Nanobody variants against a Deinococcus PadR-type regulator

The binder, a nanobody, covers a surface of helices, strands and an adjoining loop on its target, a PadR N-terminal domain-containing transcription regulator from Deinococcus. All structures and outcomes here are computational predictions, not experimental measurements.

Target sequence: MARVPHTSPHTRAVLAALLAAYPAHRYGYDLSKQTELKSGTLYPILQRLHEQGYLVAEWEASPHAGKPPRHIYRLTEDGLRLAREQRGENQRLRLKGALA

Starting binder: QVQLVETGGGLVQPGGSLRLSCTASGFTNPLELDNWVRQAPGKGLEWLSGIPRSSNTTYYADSVKGRFTISRDNAKNTLYLQMNSLQPDDTAVYFCAKMLAFASDDSPLEDRFVYWGQGTQVTVSS

Co-folded model of the target and the binder:
Amino acid sequence: MARVPHTSPHTRAVLAALLAAYPAHRYGYDLSKQTELKSGTLYPILQRLHEQGYLVAEWEASPHAGKPPRHIYRLTEDGLRLAREQRGENQRLRLKGALA
Amino acid sequence: QVQLVETGGGLVQPGGSLRLSCTASGFTNPLELDNWVRQAPGKGLEWLSGIPRSSNTTYYADSVKGRFTISRDNAKNTLYLQMNSLQPDDTAVYFCAKMLAFASDDSPLEDRFVYWGQGTQVTVSS
Repeated sequence: MARVPHTSPHTRAVLAALLAAYPAHRYGYDLSKQTELKSGTLYPILQRLHEQGYLVAEWEASPHAGKPPRHIYRLTEDGLRLAREQRGENQRLRLKGALA
Repeated sequence: QVQLVETGGGLVQPGGSLRLSCTASGFTNPLELDNWVRQAPGKGLEWLSGIPRSSNTTYYADSVKGRFTISRDNAKNTLYLQMNSLQPDDTAVYFCAKMLAFASDDSPLEDRFVYWGQGTQVTVSS
């Protein structure tokens, strides 16, 4: 990755949700609820962020007998920098808008 | 599009062994969990075992732990289930299935898996 990609509003929402939990992980179900994105939109975003090195995806044993393991996500070091950049730019834009 | 094909089922005596295979075609996703599930006659689905695409960590339901072994050959894009010490209660249609990341633990099993094979019959009888 030679450059920071342009992010969509949906991607920024996913990054914000992961940043709010950092350094802890988020379950995929919780990300869907928090961002209000359905799996068809959310999954391609998570896959791209994973491919680009901005997050790791891991499996964790279920606490419930007879259930499959749970999928968790957290930001990498590069993902953390990207997420903070996106948050900082949004804050600057809100302050700029308030100086009317 | 992912297609899954199970093979290796059949009739076996109690105490016997079988190895099931599941060959996948189409695009693989590193965020997937590869699974074996079964459905006995007149029963609901039972999750048996899973292995993530991204690691060699294996997961088992208590009902099969120690008797069944999940494994994967990435070069052949094939998932395996070695079943030992088979008993009549293991009689079922066995499916491989792929789980994507977004299902809640609270969701029914049938809603957690997005790709299924056709199933292979395993019959354990004397």

Numbering is sequential along each chain, not by an antibody scheme. CDR1 to CDR3 are the binder's recognition loops. Each variant changes the best binder so far, called the reference, and is compared with it.

1. Q: Binder Leu33, in CDR1, rests against target Trp59 and Pro69. What does Leu33 to Ser do? A: The calculation disfavors it. No reliable pose emerges, but serine is probably too small and polar to cover these rings.

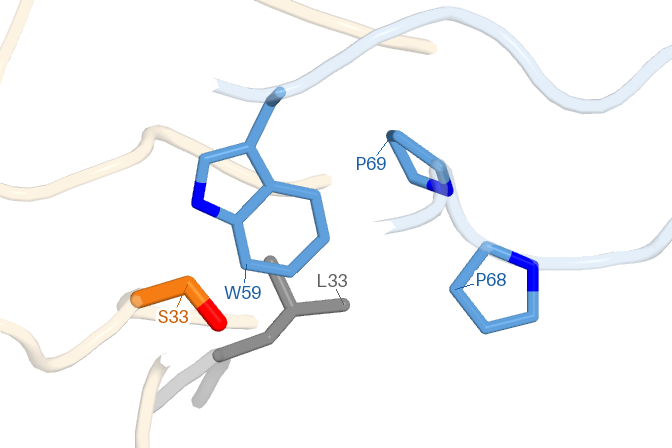
Leu33 to Ser near target Trp59, Pro68 and Pro69, with the old side chain gray, the new one orange and target residues blue. The close-ups each come from a single predicted structure, whose polar contacts are dashed; the description keeps to bonds found in a majority of the models.

2. Q: In CDR1, Glu32 grazes target Tyr43 and Trp59. In CDR3, Asp105 forms a salt bridge with target Arg70, hydrogen-bonds to Ser62 and Lys67, and touches His64. How do Glu32 to Ser and Asp105 to Glu fare together? A: They are expected to enhance affinity, and both enter the reference. Ser32 grazes target Trp59, Glu105 touches Arg70 and hydrogen-bonds to Tyr43, and binder Arg112 bonds to the target's Pro69 backbone. Glutamate's reach may help, but neither change can be credited alone.

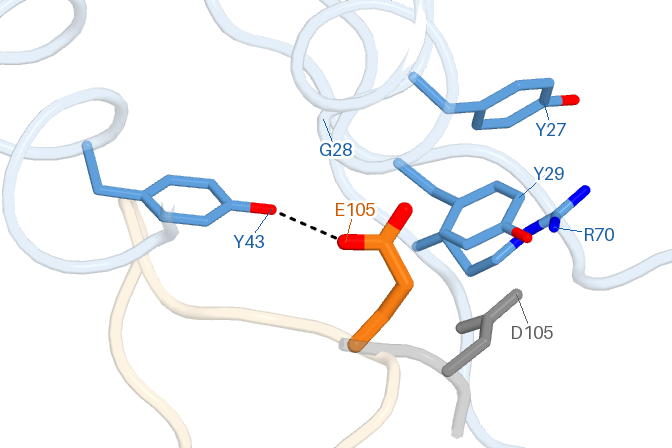
Asp105 to Glu near target Tyr29, Tyr43 and Arg70, with the old binder laid onto the new pose.

3. Q: Asn29, in CDR1, has no lasting target contact. What follows from Asn29 to Phe? A: Predicted affinity is about the same, so the reference stays. The pose shifts: binder Phe29 and Leu31 meet target Tyr43, while binder Phe102 leaves Gln47, His50 and Ala57. Gains and losses may cancel.

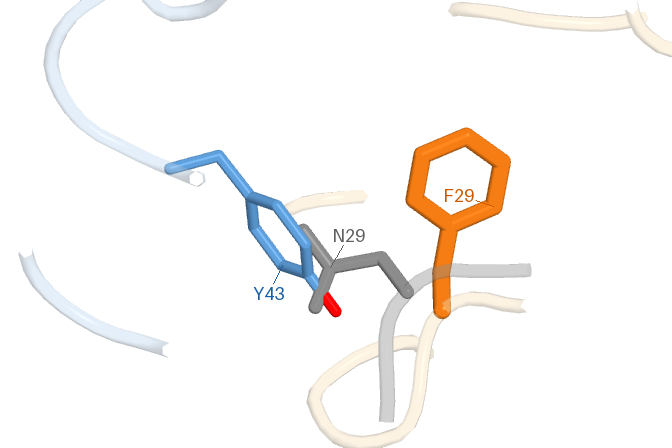
Asn29 to Phe near target Tyr43, with the old binder laid onto the new pose.

4. Q: In CDR3, Phe102 lies against target Leu46, Gln47, His50, Ala57 and Tyr73, and Ser104 against Tyr43. What about Phe102 to Pro with Ser104 to Val? A: The pair is disfavored by the calculation. Pro102 reaches only target Tyr43, and Val104 finds no stable partner. Losing the aromatic ring or stiffening the loop could be responsible, though the changes are not separated.

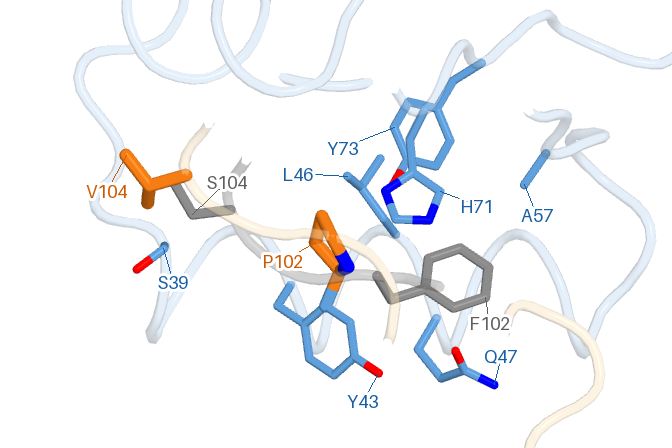
Phe102 to Pro and Ser104 to Val near target Tyr43, Leu46 and Gln47.

5. Q: Ala101, in CDR3, sits against target His71. What does Ala101 to Gly do? A: It is strongly favored by the calculation and carried forward. Gly101 skims target Gly28, Tyr29, Trp59 and His71. The pose shifts, bringing binder Pro30 and Leu31 onto target Gln47, and Leu31 onto Tyr43. Removing the methyl group probably lets the loop settle closer.

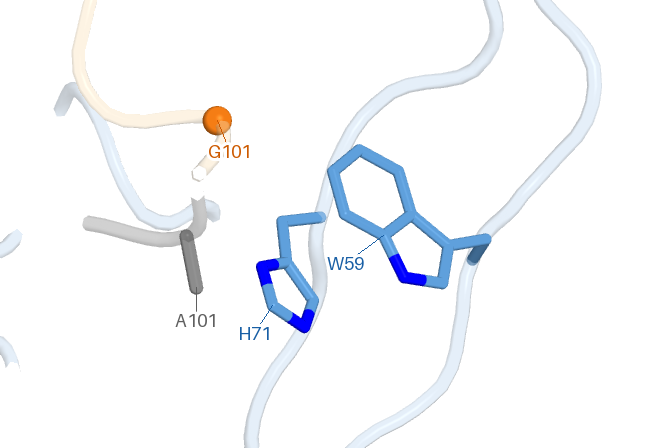
Ala101 to Gly near target Trp59 and His71, with the old binder laid onto the new pose.

6. Q: Binder Leu33 still covers target Trp59 and Pro69. How does Leu33 to His fare? A: It is expected to reduce affinity greatly. The pose is uncertain, but a polar ring plausibly suits this nonpolar patch poorly.

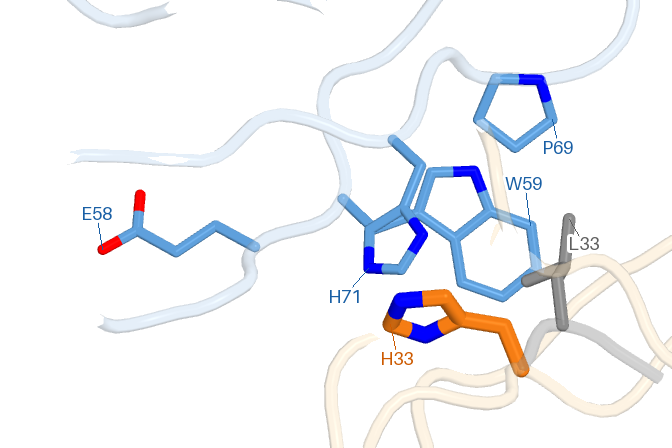
Leu33 to His near target Trp59, Pro69 and His71.

7. Q: Binder Phe102 now nestles among target Gly28, Ser39, Leu42, Tyr43 and Leu46. What about Phe102 to Leu? A: The calculation finds little difference, and Phe102 stays. Leucine keeps these contacts except Leu46, suggesting that hydrophobic bulk matters more here than aromaticity.

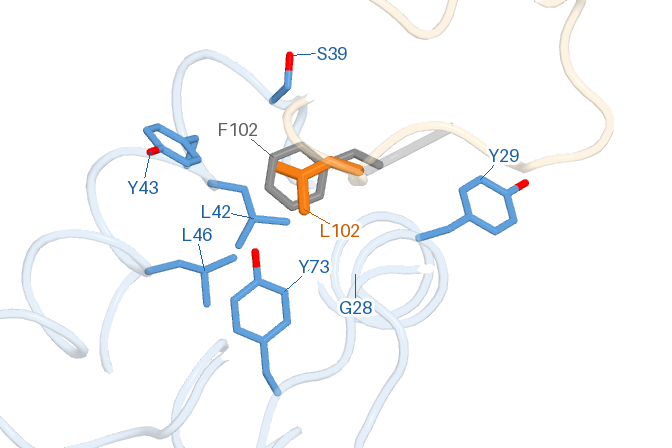
Phe102 to Leu near target Gly28, Ser39, Leu42, Tyr43 and Leu46.

8. Q: Leu31, in CDR1, touches target Tyr43, Gln47, His50 and Ala57, while its backbone hydrogen-bonds to Tyr43, Trp59 and His71. What does Leu31 to Ile do? A: Reduced affinity is expected. Isoleucine still makes side-chain contacts but keeps only the backbone bond to target His71. Branching next to the main chain may disturb its placement.

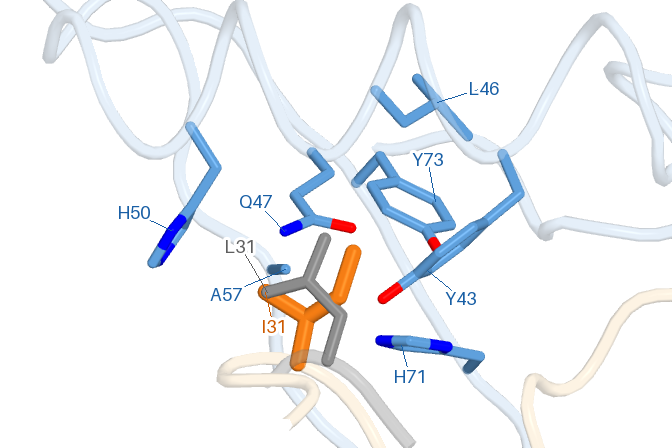
Leu31 to Ile near target Tyr43, His50 and His71.

9. Q: Arg112, in CDR3, leans on target Pro68. What follows from Arg112 to Gly? A: The calculation strongly disfavors it. That contact disappears, as do backbone hydrogen bonds from binder Leu31, Leu100 and Glu105. Glycine may loosen CDR3, with effects spreading across the interface.

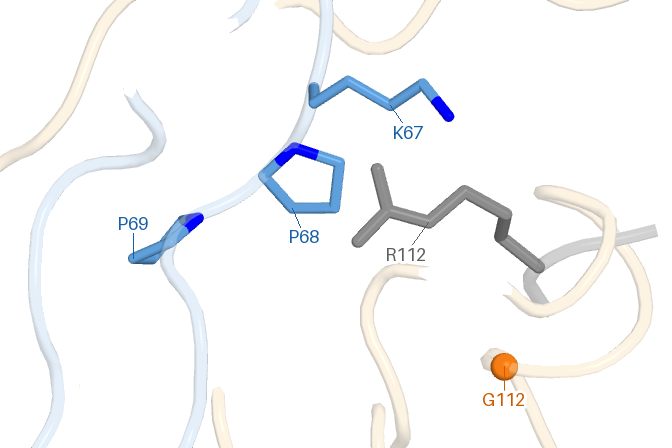
Arg112 to Gly near target Lys67, Pro68 and Pro69.

10. Q: With binder Leu33 on target Trp59 and Pro69, how does Leu33 to Phe fare? A: A large reduction in affinity is expected. Phenylalanine touches the same partners, but binder Leu31 loses backbone bonds to target Trp59 and His71, and binder Tyr59 stops packing against target Trp59. The larger ring probably displaces its neighbors.

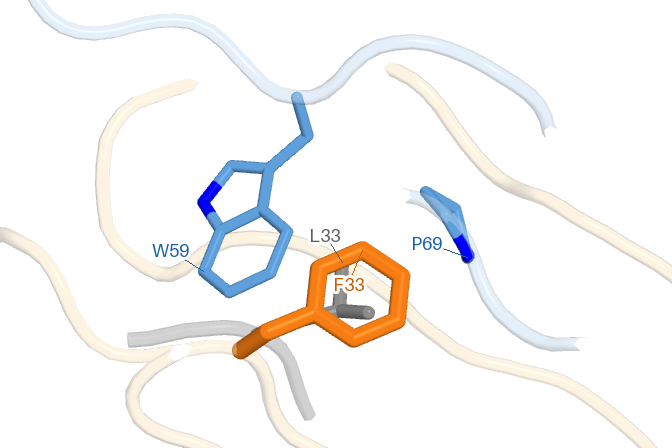
Leu33 to Phe near target Trp59 and Pro69.

11. Q: Binder Phe102 spans the helical pocket around target Leu42, Tyr43 and Leu46. What does Phe102 to Val do? A: It is disfavored by the calculation. Valine retains only target Gly28, Ser39 and Leu42, and binder Leu31 and Leu100 lose backbone bonds, although CDR1 gains other hydrogen bonds. Valine seems too short for the pocket.

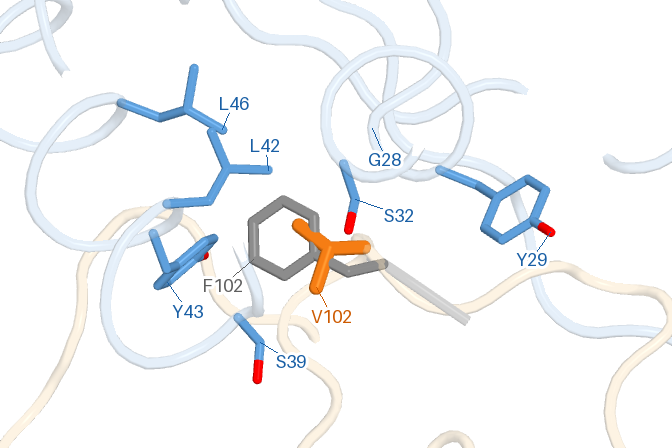
Phe102 to Val near target Ser39, Leu42, Tyr43 and Leu46.

12. Q: Binder Ser32 only brushes target Tyr43 and Trp59. What about Ser32 to Phe? A: This is expected to reduce affinity. The ring engages them no more closely, while binder Pro30 leaves target Gln47 and binder Leu31 loses backbone bonds. The added bulk may distort CDR1.

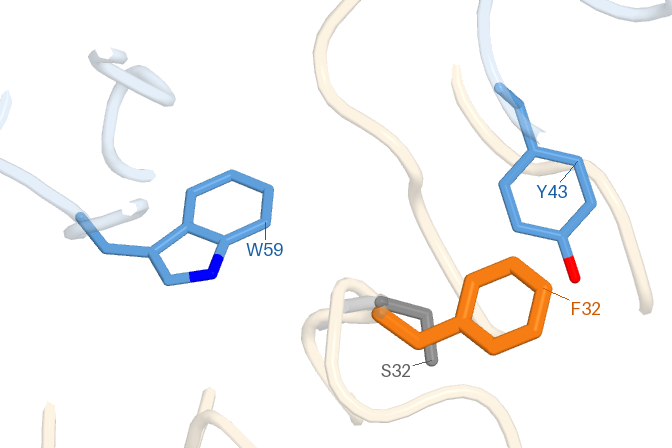
Ser32 to Phe near target Tyr43 and Trp59.

13. Q: Phe113, in CDR3, makes glancing contact with target Pro68. How does Phe113 to Ser fare? A: It is strongly disfavored by the calculation. Serine holds no contact, binder Met99 leaves target Trp59, and binder Leu31 and Leu100 lose backbone bonds. The ring probably supports CDR3 from within.

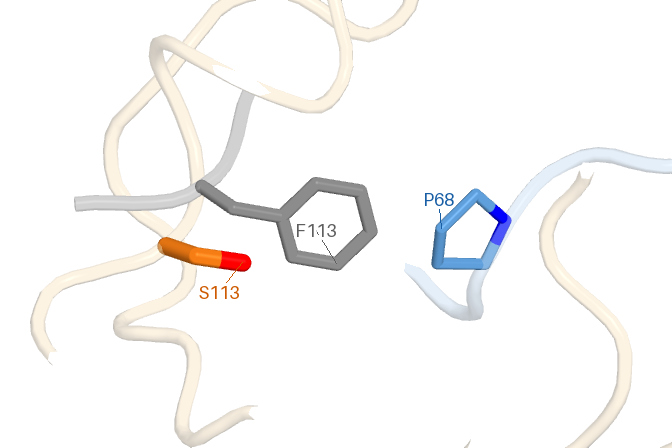
Phe113 to Ser near target Pro68.

14. Q: Binder Gly101 skims target Gly28, Tyr29, Trp59 and His71. What does Gly101 to Asn do? A: Affinity is expected to fall sharply. Asparagine makes only faint contacts, and backbone bonds to target Trp59 and His71 are lost. As with alanine, a side chain seems to obstruct close approach.

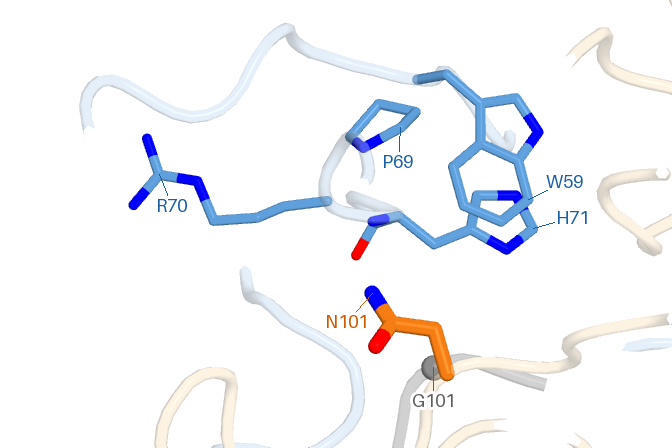
Gly101 to Asn near target Trp59 and His71.

15. Q: Binder Ser32 lightly touches target Tyr43 and Trp59. What follows from Ser32 to Met? A: The calculation disfavors it. Methionine settles against target Tyr43, but binder Pro30 loses Gln47 and binder Leu31 its bond to Trp59. The new contact apparently cannot repay the disturbance to CDR1.

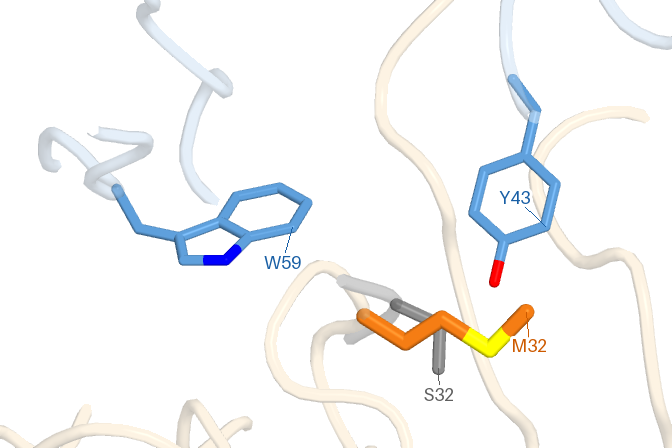
Ser32 to Met near target Tyr43 and Trp59.

16. Q: Binder Leu33 lies on target Trp59 and Pro69. What about Leu33 to Trp? A: The calculation strongly disfavors it. There is no dependable pose to inspect, but tryptophan is likely too large for the site.

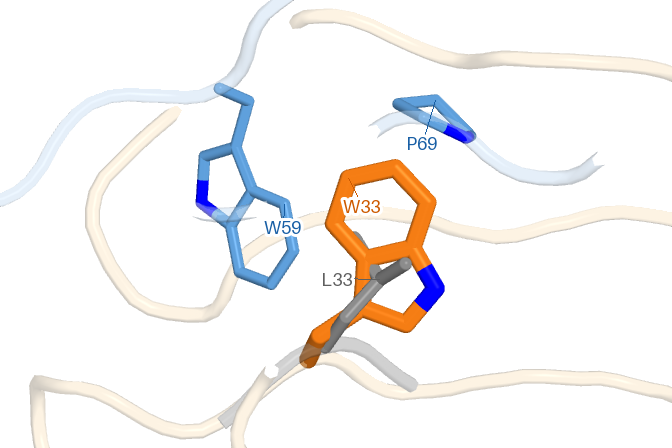
Leu33 to Trp near target Trp59 and Pro69.

17. Q: Binder Asn29 now grazes target Tyr43. How does Asn29 to Phe fare in this reference? A: It is expected to enhance affinity and is kept. Phe29 rests against the target's Tyr43, with no losses elsewhere. Unlike in variant 3, binder Gly101 is present, and the pose may already suit this aromatic pairing.

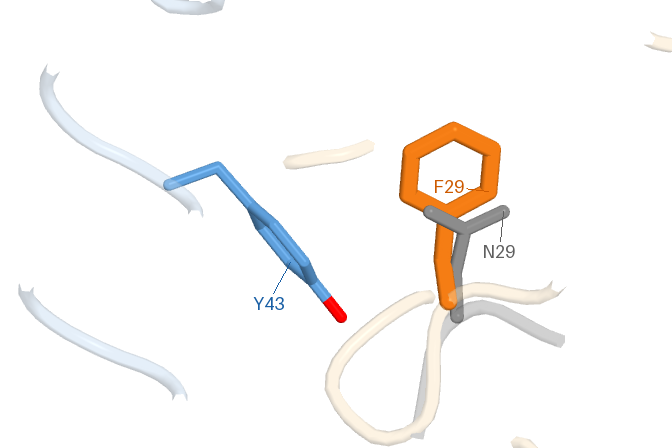
Asn29 to Phe near target Tyr43.

18. Q: Binder Phe102 fills the helical pocket, and binder Ser104 touches target Tyr29. What do Phe102 to Thr and Ser104 to Arg do together? A: They are expected to reduce affinity greatly. Thr102 hydrogen-bonds to target Ser39 but loses Gly28 and Leu46, Arg104 keeps target Tyr29, and binder Leu31 and Leu100 lose backbone bonds. An underfilled pocket would fit the valine result, though arginine may contribute.

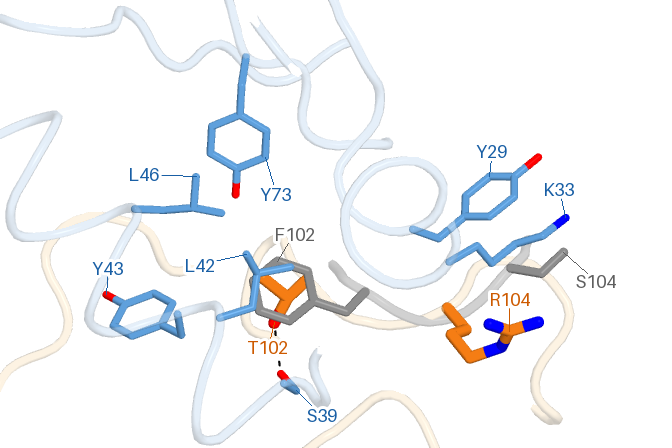
Phe102 to Thr and Ser104 to Arg near target Tyr29, Ser39 and Leu46.

The best design is variant 17, strongly favored by the calculation over the start. It carries Asn29 to Phe, Glu32 to Ser, Ala101 to Gly and Asp105 to Glu.

Final binder: QVQLVETGGGLVQPGGSLRLSCTASGFTFPLSLDNWVRQAPGKGLEWLSGIPRSSNTTYYADSVKGRFTISRDNAKNTLYLQMNSLQPDDTAVYFCAKMLGFASEDSPLEDRFVYWGQGTQVTVSS

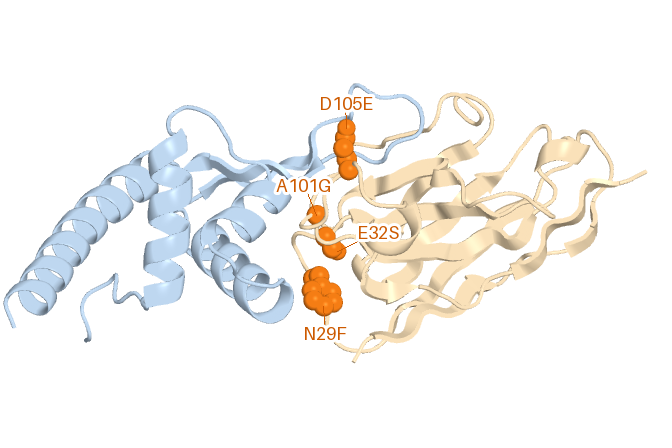
The final complex, with the target pale blue, the binder pale orange and side chains that differ from the start as orange spheres.

Against this target, the predictions favor nonpolar side chains of matched size. On the binder, that means leucine at 33 for target Trp59 and Pro69, phenylalanine or leucine at 102 for the helical pocket, leucine at 31, and phenylalanine at 29 for target Tyr43 once glycine occupies 101. Binder Arg112 and Phe113 are best retained beside target Pro68. In the final model, binder Glu105 and Asp106 form salt bridges with target Arg70 and Lys67, respectively, though neither is tested alone.

The predictions disfavor polar or aromatic residues at binder position 33, bulk at 32, alanine or asparagine at 101, and short side chains at 102. Many disfavored variants lose backbone hydrogen bonds from binder Leu31 or Leu100, so a new contact is most promising when it leaves those intact.